# A minibinder against a Planctomycetota methyltransferase domain

The target was a methyltransferase type 11 domain-containing protein from Planctomycetota, possibly a single domain of it.

Target sequence: MISKSKIIKMSGYSKPEGETLYYLHKICLDELRKCEKGKLLEISPGQLRFWRQIKELNKFELYGCDIECNDDSIKYCNLNTDDLPYDNALFDDVVCCEVIEHIHNPWKLIAEMKRVLKPGGKLIISTPNISKMYDRIFYLFKGFFPGFQYERYNHAMQHINPINIKEMLLLLNENGFVINDIKYGSSPY

Starting 84-residue binder: GPPPSGDVLFIVATLRRPRRRARRGGSDEDEELEELEELIEQLARALARAIREAGWDSERARLLAEVLREVEEELARVRRRRRR

Backbone model:
């Protein structure tokens, strides 16, 4: 039986932390190293942790959109109400890591990323995997997935869209994306 | 403790280039179905690859196999429409 306090701790995370974040960034960076030089958009760079690692590649003209504009190359954008503040077919690549589960309309976000990408451009996207056995058992007993519960005043941004792999792949397909690779982020824990 | 880390789904995808061949007086539906079939075939191949890569993790392999089966059913539906 999972205790109430253990469940609360497990559900309090809205973004990867520590070593998990490093492993996710490593996977993304490895993919970016394969890309040609060009214009790259990072969706919601936040505190610029991944942003700075991308800059260290010294490869991309880096752009961003966020409700917090912590760099001159980041334009304001509320992903729930606004279109991406960029022209059609501007970017060679788009990175959208750990964002789409926070968005009211993930369909719109995928369509907007399609719009700003050049034909042949690459999308790198990640979201929590809700289909593993632990999450299924958790859901059976609690009625919601780990990390996708009602938040109180003092909690971080809530995960509001648990998106399973089938839905993610179908959304991408319907928007004209060819799926090149499917991977899982792992932790040394 | 923190939620299970390392259970983040990561997808690399490429926006399809428009086809360059123009059809004069033909049906755009036939061209759309061909493109749809190719897209679904590529997805099935990516899933098959991911299943092989998940070999030591039977839970992931079973999940991906379930998704692959549904993708193959959709492929069959598209193929039937193309043969009408």
């Amino acid at each position: 039986m999972i205790s109430k306090s253990k469940i609360i701790k497990m559900s309090g995370y809205s973004k990867p932390e520590g070593e998990t974040l490093y492993y996710l960034h490593k996977i993304c960076l490895d993919e970016l190293r394969k890309c040609e030089k060009g214009k790259l958009l990072e969706i919601s760079p936040g505190q610029l942790r991944f942003w700075r690692q991308i800059k260290e590649l010294n490869k991309f003209e880096l752009y961003g959109c966020d409700i917090e504009c912590n760099d001159d190359s980041i334009k304001y954008c509320n992903l729930n109400t606004d279109d991406l503040p960029y022209d059609n077919a501007l970017f060679d690549d788009v990175v959208c890591c750990e964002v789409i589960e926070h968005i009211h309309n993930p369909w719109k976000l995928i369509a907007e990323m399609k719009r700003v990408l050049k034909p042949g451009g690459k999308l790198i996207i990640s979201t929590p995997n809700i289909s593993k056995m632990y999450d299924r058992i958790f859901y059976l007993f609690k009625g919601f997935f780990p990390g996708f519960q009602y938040e109180r005043y003092n909690h971080a941004m809530q995960h509001i869209n648990p998106i399973n792999i089938k839905e993610m792949l179908l959304l991408l397909n319907e928007n004209g994306f060819v799926i090149n690779d499917i991977k899982y982020g792992s932790s040394p824990y | 403790g923190p939620p299970p880390s390392g259970d983040v789904l990561f997808i690399v995808a490429t926006l399809r280039r428009p086809r360059r061949r123009a059809r004069r007086g033909g049906s755009d539906e036939d061209e759309e179905l061909e493109e749809l079939e190719e897209l679904i075939e590529q997805l099935a191949r990516a899933l098959a690859r991911a299943i092989r890569e998940a070999g030591w993790d039977s839970e992931r392999a079973r999940l991906l196999a379930e998704v692959l089966r549904e993708v193959e059913e959709e492929l069959a539906r598209v193929r039937r429409r193309r043969r009408r």

The site centred on the target's strands around Leu123–Thr127 and Val178–Gly185 and its helix at Ile165–Asn173. A binder strand paired with both target strands, and two binder helices lay alongside. All structures and binding effects here were computed, and none was measured. Each mutant was made from the incumbent, the best design so far, and compared with it.

## The binder's strand

The first mutant had leucine in place of Pro2, valine in place of Pro4 and glutamate in place of Ile11. The prolines had made little contact, whereas Ile11 had lain against the target's Met168, Leu172 and Ile179. Predicted binding was weaker, with no reliable pose. Burying a charge among hydrophobic residues was the likeliest cause, though it was not tested alone.

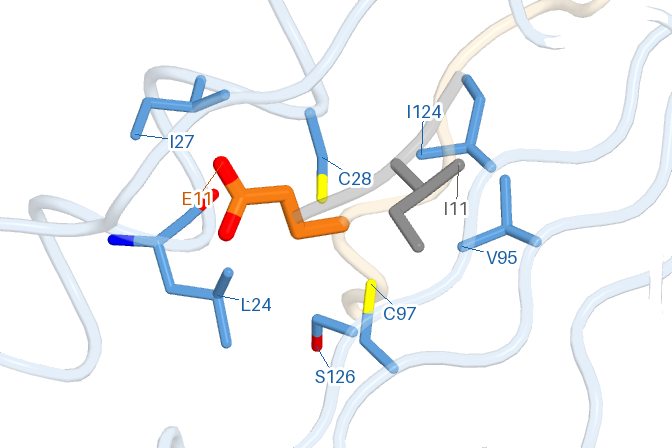
Glutamate in place of Ile11, laid onto the earlier pose near the target's Ile27, Ile124 and Ser126, with the old side chain gray, the new orange and target residues blue. Each close-up shows one of several predicted models, with close polar atoms joined by dashes; only those that persist from model to model count as bonds in the text.

Next came lysine in place of Leu15, which had touched the target's Lys114, Leu117 and Phe177. Computed binding went down, and the pose was uncertain. Lysine may have given up nonpolar contact without gaining enough in return.

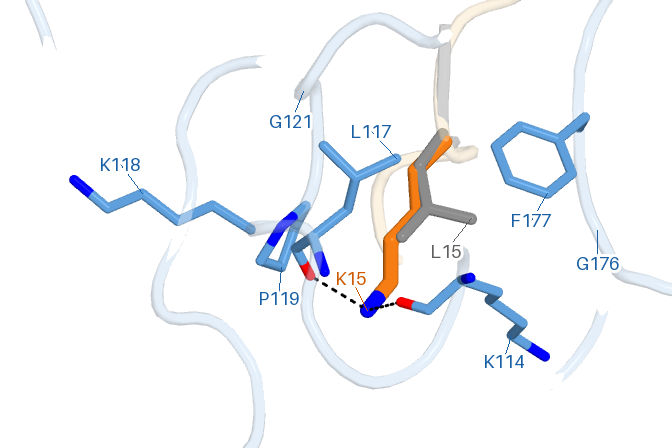
Lysine in place of Leu15, near the target's Lys114, Leu117 and Phe177.

Tyrosine in place of Phe10 altered a ring that had rested on the target's Leu24, Ile27, Cys28, Ser126 and Lys183. It was predicted to be beneficial and was kept. The ring traded the target's Leu24 for Gly185. A hydroxyl may have suited this partly polar pocket, although no new hydrogen bond appeared in this model.

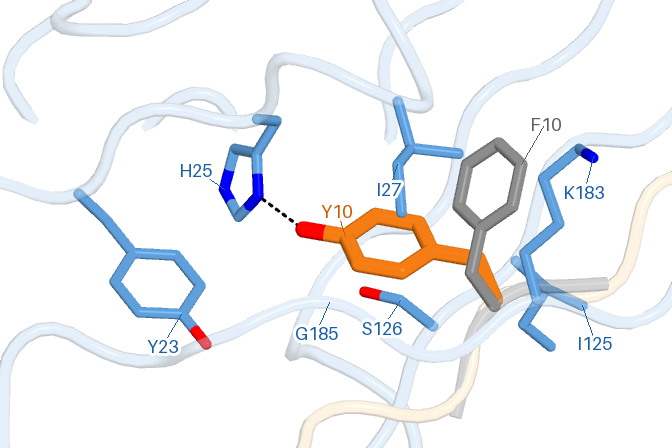
Tyrosine in place of Phe10, near the target's His25, Ile27 and Ser126.

Isoleucine in place of Val12 came with glutamine in place of Glu59. Val12 had touched the target's Glu31, Lys122 and Asp181, and Glu59 its Lys132 and Met133. The mutant was predicted to bind more tightly and became the incumbent. Ile12 also reached the target's Lys183, while Gln59 moved to its Tyr184; either might have helped.

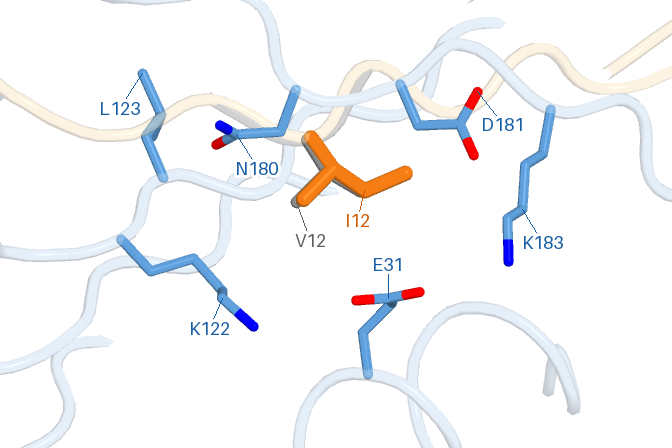
Isoleucine in place of Val12, near the target's Glu31, Lys122 and Lys183.

## The strand's ends and adjoining loops

One mutant combined arginine in place of Leu15, leucine in place of Arg16, alanine in place of Arg17 and serine in place of Gln42. The first three had contacted the target around Pro119 and Gly176, and Gln42 its Val178 and Ile179. Predicted binding was far weaker. Without a dependable pose, no single cause could be identified.

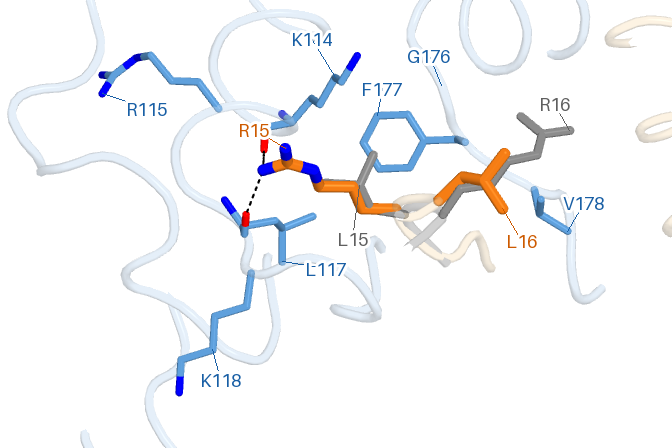
Arginine in place of Leu15 and leucine in place of Arg16, near the target's Lys114 and Val178.

Leucine in place of Arg16, which had touched the target's Gly176 and Val178, was then tried alone. It was predicted to destabilize the complex. The backbone bond survived, but the binder's Leu15 and Arg17 lost the target's Pro119. A branched, nonpolar side chain may have shifted this loop.

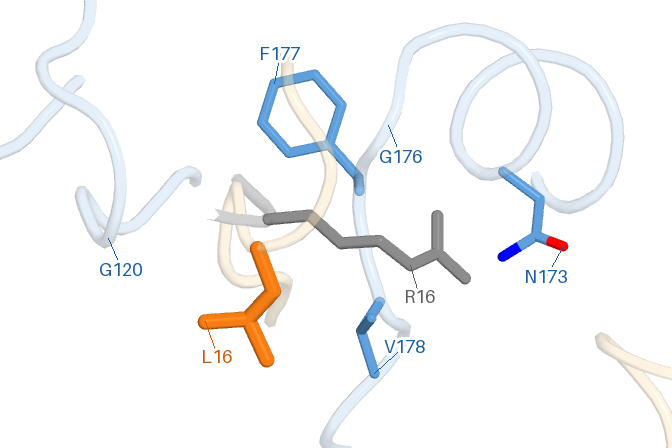
Leucine in place of Arg16, near the target's Gly176 and Val178.

The next mutant had glutamate in place of Ser5, leucine in place of Gly6, lysine in place of Arg16 and methionine in place of Arg60. Ser5 had touched the target's Tyr189, Gly6 had brushed its Gly185, Arg16 had met its Gly176, and Arg60 had formed a salt bridge with its Asp181. Computed binding barely moved, and the incumbent stayed. Lys16 preserved arginine's contacts, and Met60 lay along the target's Ile182–Tyr184, perhaps offsetting the lost bridge.

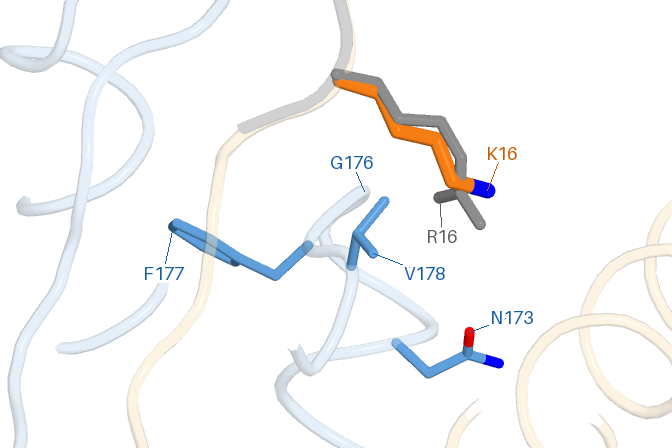
Lysine in place of Arg16, near the target's Gly176 and Val178.

Aspartate in place of Pro4 and glycine in place of Val8 were combined with leucine in place of Arg16. Pro4 had grazed the target's Tyr22, Val8 had touched its Tyr23 and paired with Gly185, and Arg16 had met its Val178. The mutant was predicted to bind much more weakly and had no reliable pose. Glycine, a poor strand former, may have compounded the cost of Leu16.

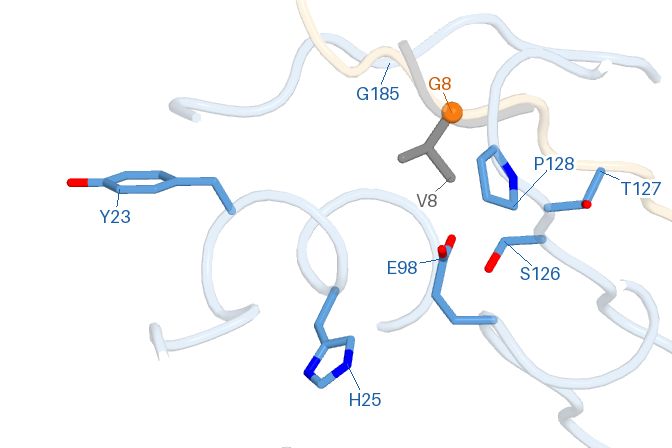
Glycine in place of Val8, near the target's Tyr23, Glu98 and Gly185.

Another mutant carried aspartate in place of Pro4, arginine in place of Leu15, serine in place of Gln42 and lysine in place of Arg49. Pro4 had been nearly free, while on the target Leu15 had touched Lys114 and Phe177, Gln42 Ile179, and Arg49 Asp181. Computed binding went up, and all four were retained. Arg15 hydrogen-bonded to the target's backbone at Lys114 and Leu117, which its guanidinium group may do better than lysine's single amine. Ser42 and Lys49 kept polar links to the target's Ile179 and Asp181. Credit could not be divided, but Arg15 and Ser42 were evidently tolerable with positions 16 and 17 unchanged.

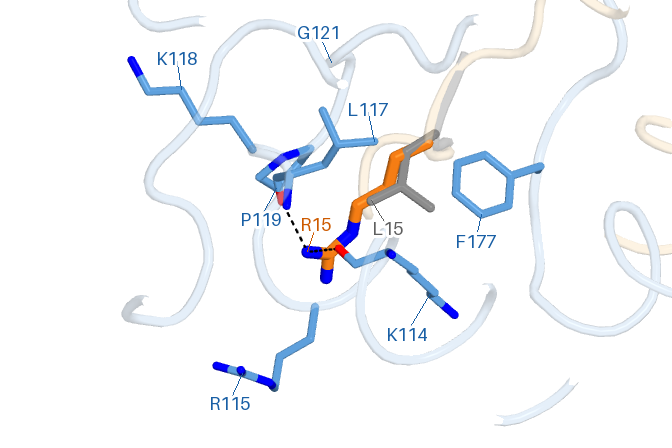
Arginine in place of Leu15, near the target's Lys114, Leu117 and Pro119.

## The strand and flanking helices

Valine in place of Leu9 accompanied glutamine in place of Leu39 and phenylalanine in place of Val67. On the target, Leu9 had touched Ile165 and Tyr184, Leu39 Gly176 and Val178, and Val67 Lys166. The set was predicted to stabilize the complex and was carried forward. Val9 added packing against the target's Thr127, Gln39 bonded to its Ile179 backbone, and Phe67 covered its Leu169 and Leu170. Valine's strand preference, the new bond or the aromatic cover could each have contributed.

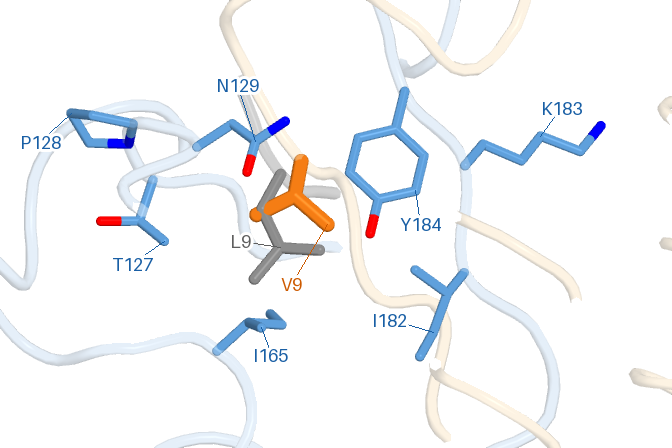
Valine in place of Leu9, near the target's Thr127, Ile165 and Tyr184.

Leucine in place of Ile12 reshaped a side chain lying against the target's Glu31, Lys122 and Asp181. It was predicted to be neutral and was not kept. Leu12 exchanged the target's Lys122 for Ile124 with backbone pairing intact, suggesting a forgiving position.

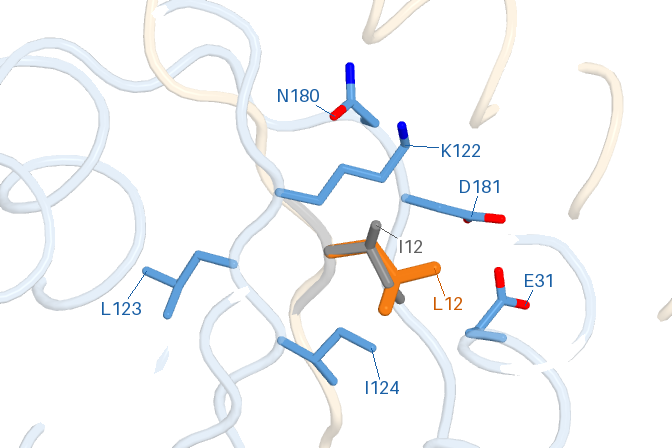
Leucine in place of Ile12, near the target's Glu31 and Ile124.

Valine in place of Ile12 came with glutamine in place of Arg17 and aspartate in place of Glu66. The old residues had met the target's Glu31, Pro119 and Lys166, respectively. Predicted binding was about the same, so the incumbent remained. Each replacement preserved its predecessor's contacts, including the salt bridge from position 66, which probably explained the tie.

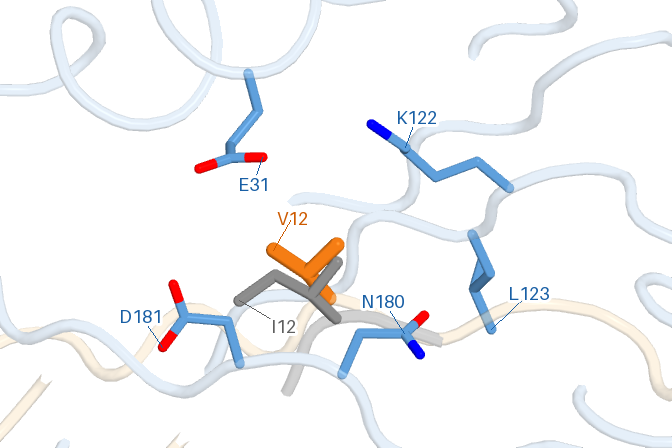
Valine in place of Ile12, near the target's Glu31, Lys122 and Asp181.

Phenylalanine in place of Glu35 changed a helix residue that had no lasting target contact. Predicted binding was stronger, giving a new incumbent. The ring lay across the target's Asn173, Gly176, Phe177 and Val178, probably burying surface that glutamate had left open.

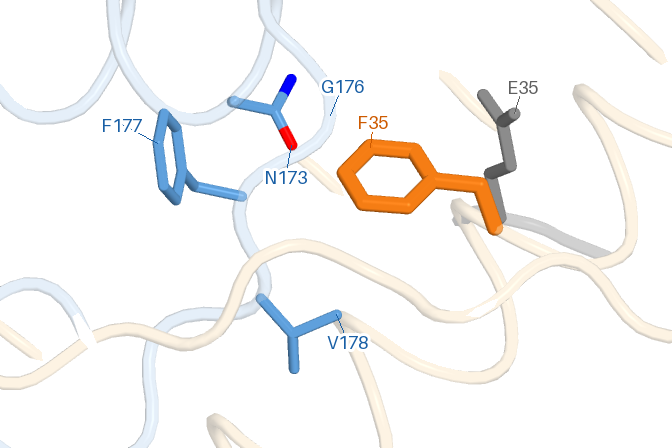
Phenylalanine in place of Glu35, near the target's Asn173, Phe177 and Val178.

Proline in place of Asp4 was combined with aspartate in place of Thr14 and leucine in place of Arg15. On the target, Asp4 had formed salt bridges with Lys132 and Arg136, Thr14 had bonded to Asn180, and Arg15 to the Lys114 and Leu117 backbone. Computed binding was essentially unchanged, and the mutant was set aside. Asp14 gained a salt bridge with the target's Lys122 and Leu15 packed against its Phe177, possibly balancing the lost polar contacts.

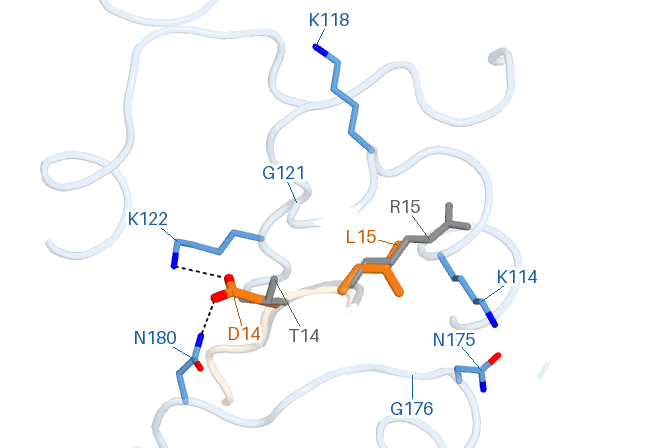
Leucine in place of Arg15 and aspartate in place of Thr14, near the target's Lys114, Lys122 and Asn180.

A further mutant had proline in place of Ile11, leucine in place of Ile12 and lysine in place of Glu66. Ile11 had paired with the target's Ile125 amid hydrophobic residues, Ile12 had touched its Glu31, and Glu66 had bridged to its Lys166. The combination was predicted to be strongly deleterious. Pro11, lacking an amide hydrogen, lost the backbone pairing, and Lys66 faced a like charge. Since Leu12 alone had been neutral, these two were the likely causes.

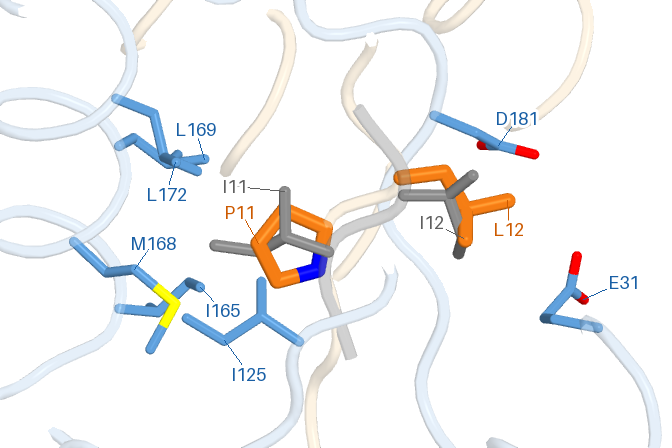
Proline in place of Ile11 and leucine in place of Ile12, near the target's Ile125, Met168 and Glu31.

## Polar contacts around the rim

Lysine in place of Thr14 removed a side chain that had touched the target's Gly120 and bonded to its Asn180. Predicted binding held level, and threonine stayed. Only the backbone pairing with the target's Val178 remained, suggesting that this side chain mattered little.

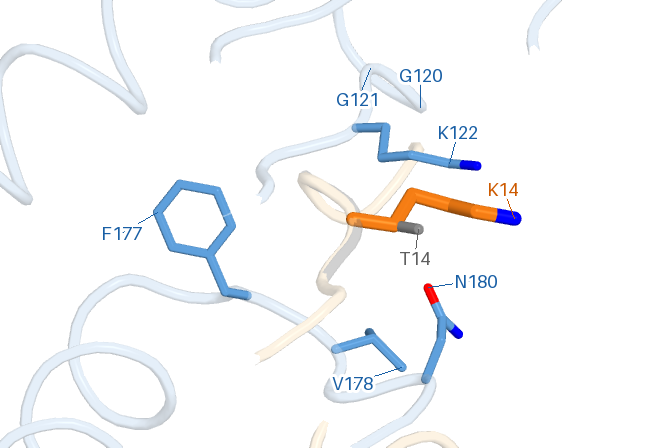
Lysine in place of Thr14, near the target's Val178 and Asn180.

Asparagine in place of Ser42, phenylalanine in place of Lys49 and asparagine in place of Gln59 were tried together. The old residues had made polar bonds to the target's Ile179, Asp181 and Asn129, respectively. Computed binding went down sharply. All those bonds gave way to modest nonpolar contact, so the helices may have lost their anchoring, though no replacement was isolated.

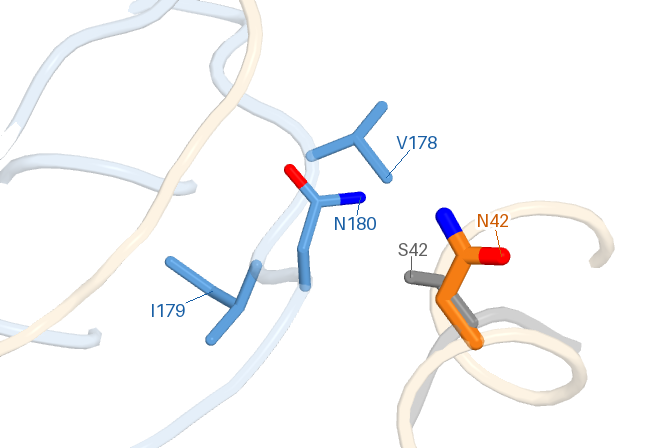
Asparagine in place of Ser42, near the target's Val178 and Ile179.

Alanine in place of Ser5 trimmed a residue whose backbone had bonded to the target's Lys132. It was predicted to be neutral and was not adopted. The bond persisted, presumably because it needed no hydroxyl.

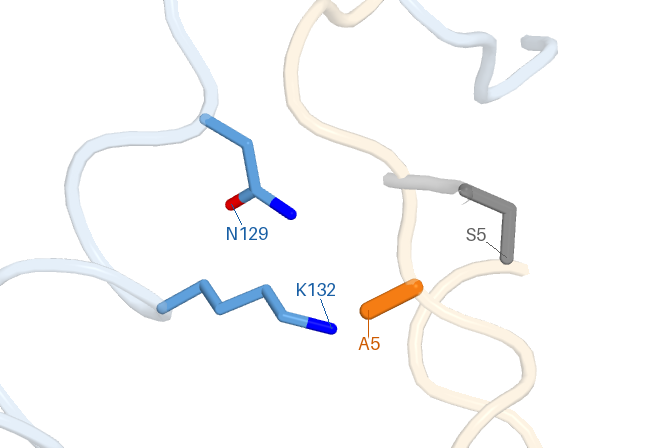
Alanine in place of Ser5, with the old binder laid onto the new pose near the target's Asn129 and Lys132.

## What the target wants

The best design was the incumbent that acquired Phe35. It had a confidently modelled interface and was predicted to bind far more tightly than the start.

Final sequence: GPPDSGDVVYIIATRRRPRRRARRGGSDEDEELEFLEEQIESLARALAKAIREAGWDSQRARLLAEFLREVEEELARVRRRRRR

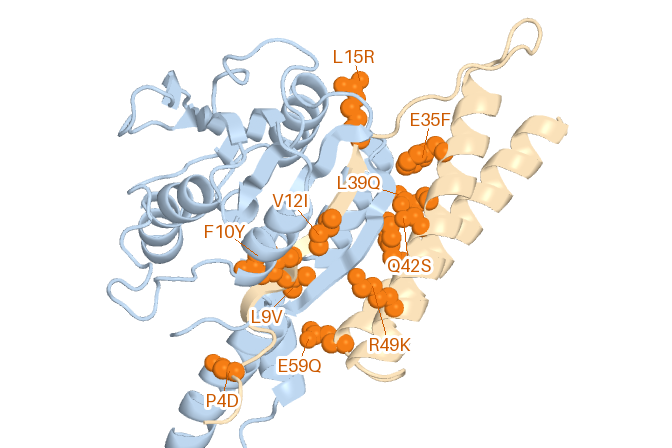
The whole final complex, with the target pale blue, the binder pale orange and side chains that differ from the start as orange spheres.

The predictions favored an unbroken binder strand from positions 7 to 15, paired with the target on both edges. It carried small aliphatic residues at 8 and 9, hydrophobic isoleucine at 11, and tyrosine at 10, which in the final model bonded to the target's His25. Position 12 accepted valine, isoleucine or leucine, and 15 accepted arginine or leucine. Position 16 suited a long basic side chain, while 5 and 14 were permissive.

On the binder's helices, the predictions favored an aromatic ring at 35 over the target's Phe177 and Val178. With less certain individual credit, they also favored phenylalanine at 67, hydrogen-bonding residues at 39, 42 and 59, a base at 49 facing the target's Asp181, and an acid at 66 facing its Lys166.

Lysine at 15 and leucine at 16 each weakened predicted binding alone. Glutamate or proline at 11, glycine at 8, lysine at 66 and the joint loss of polar bonds at 42, 49 and 59 also looked worth avoiding, although they were seen only in combinations.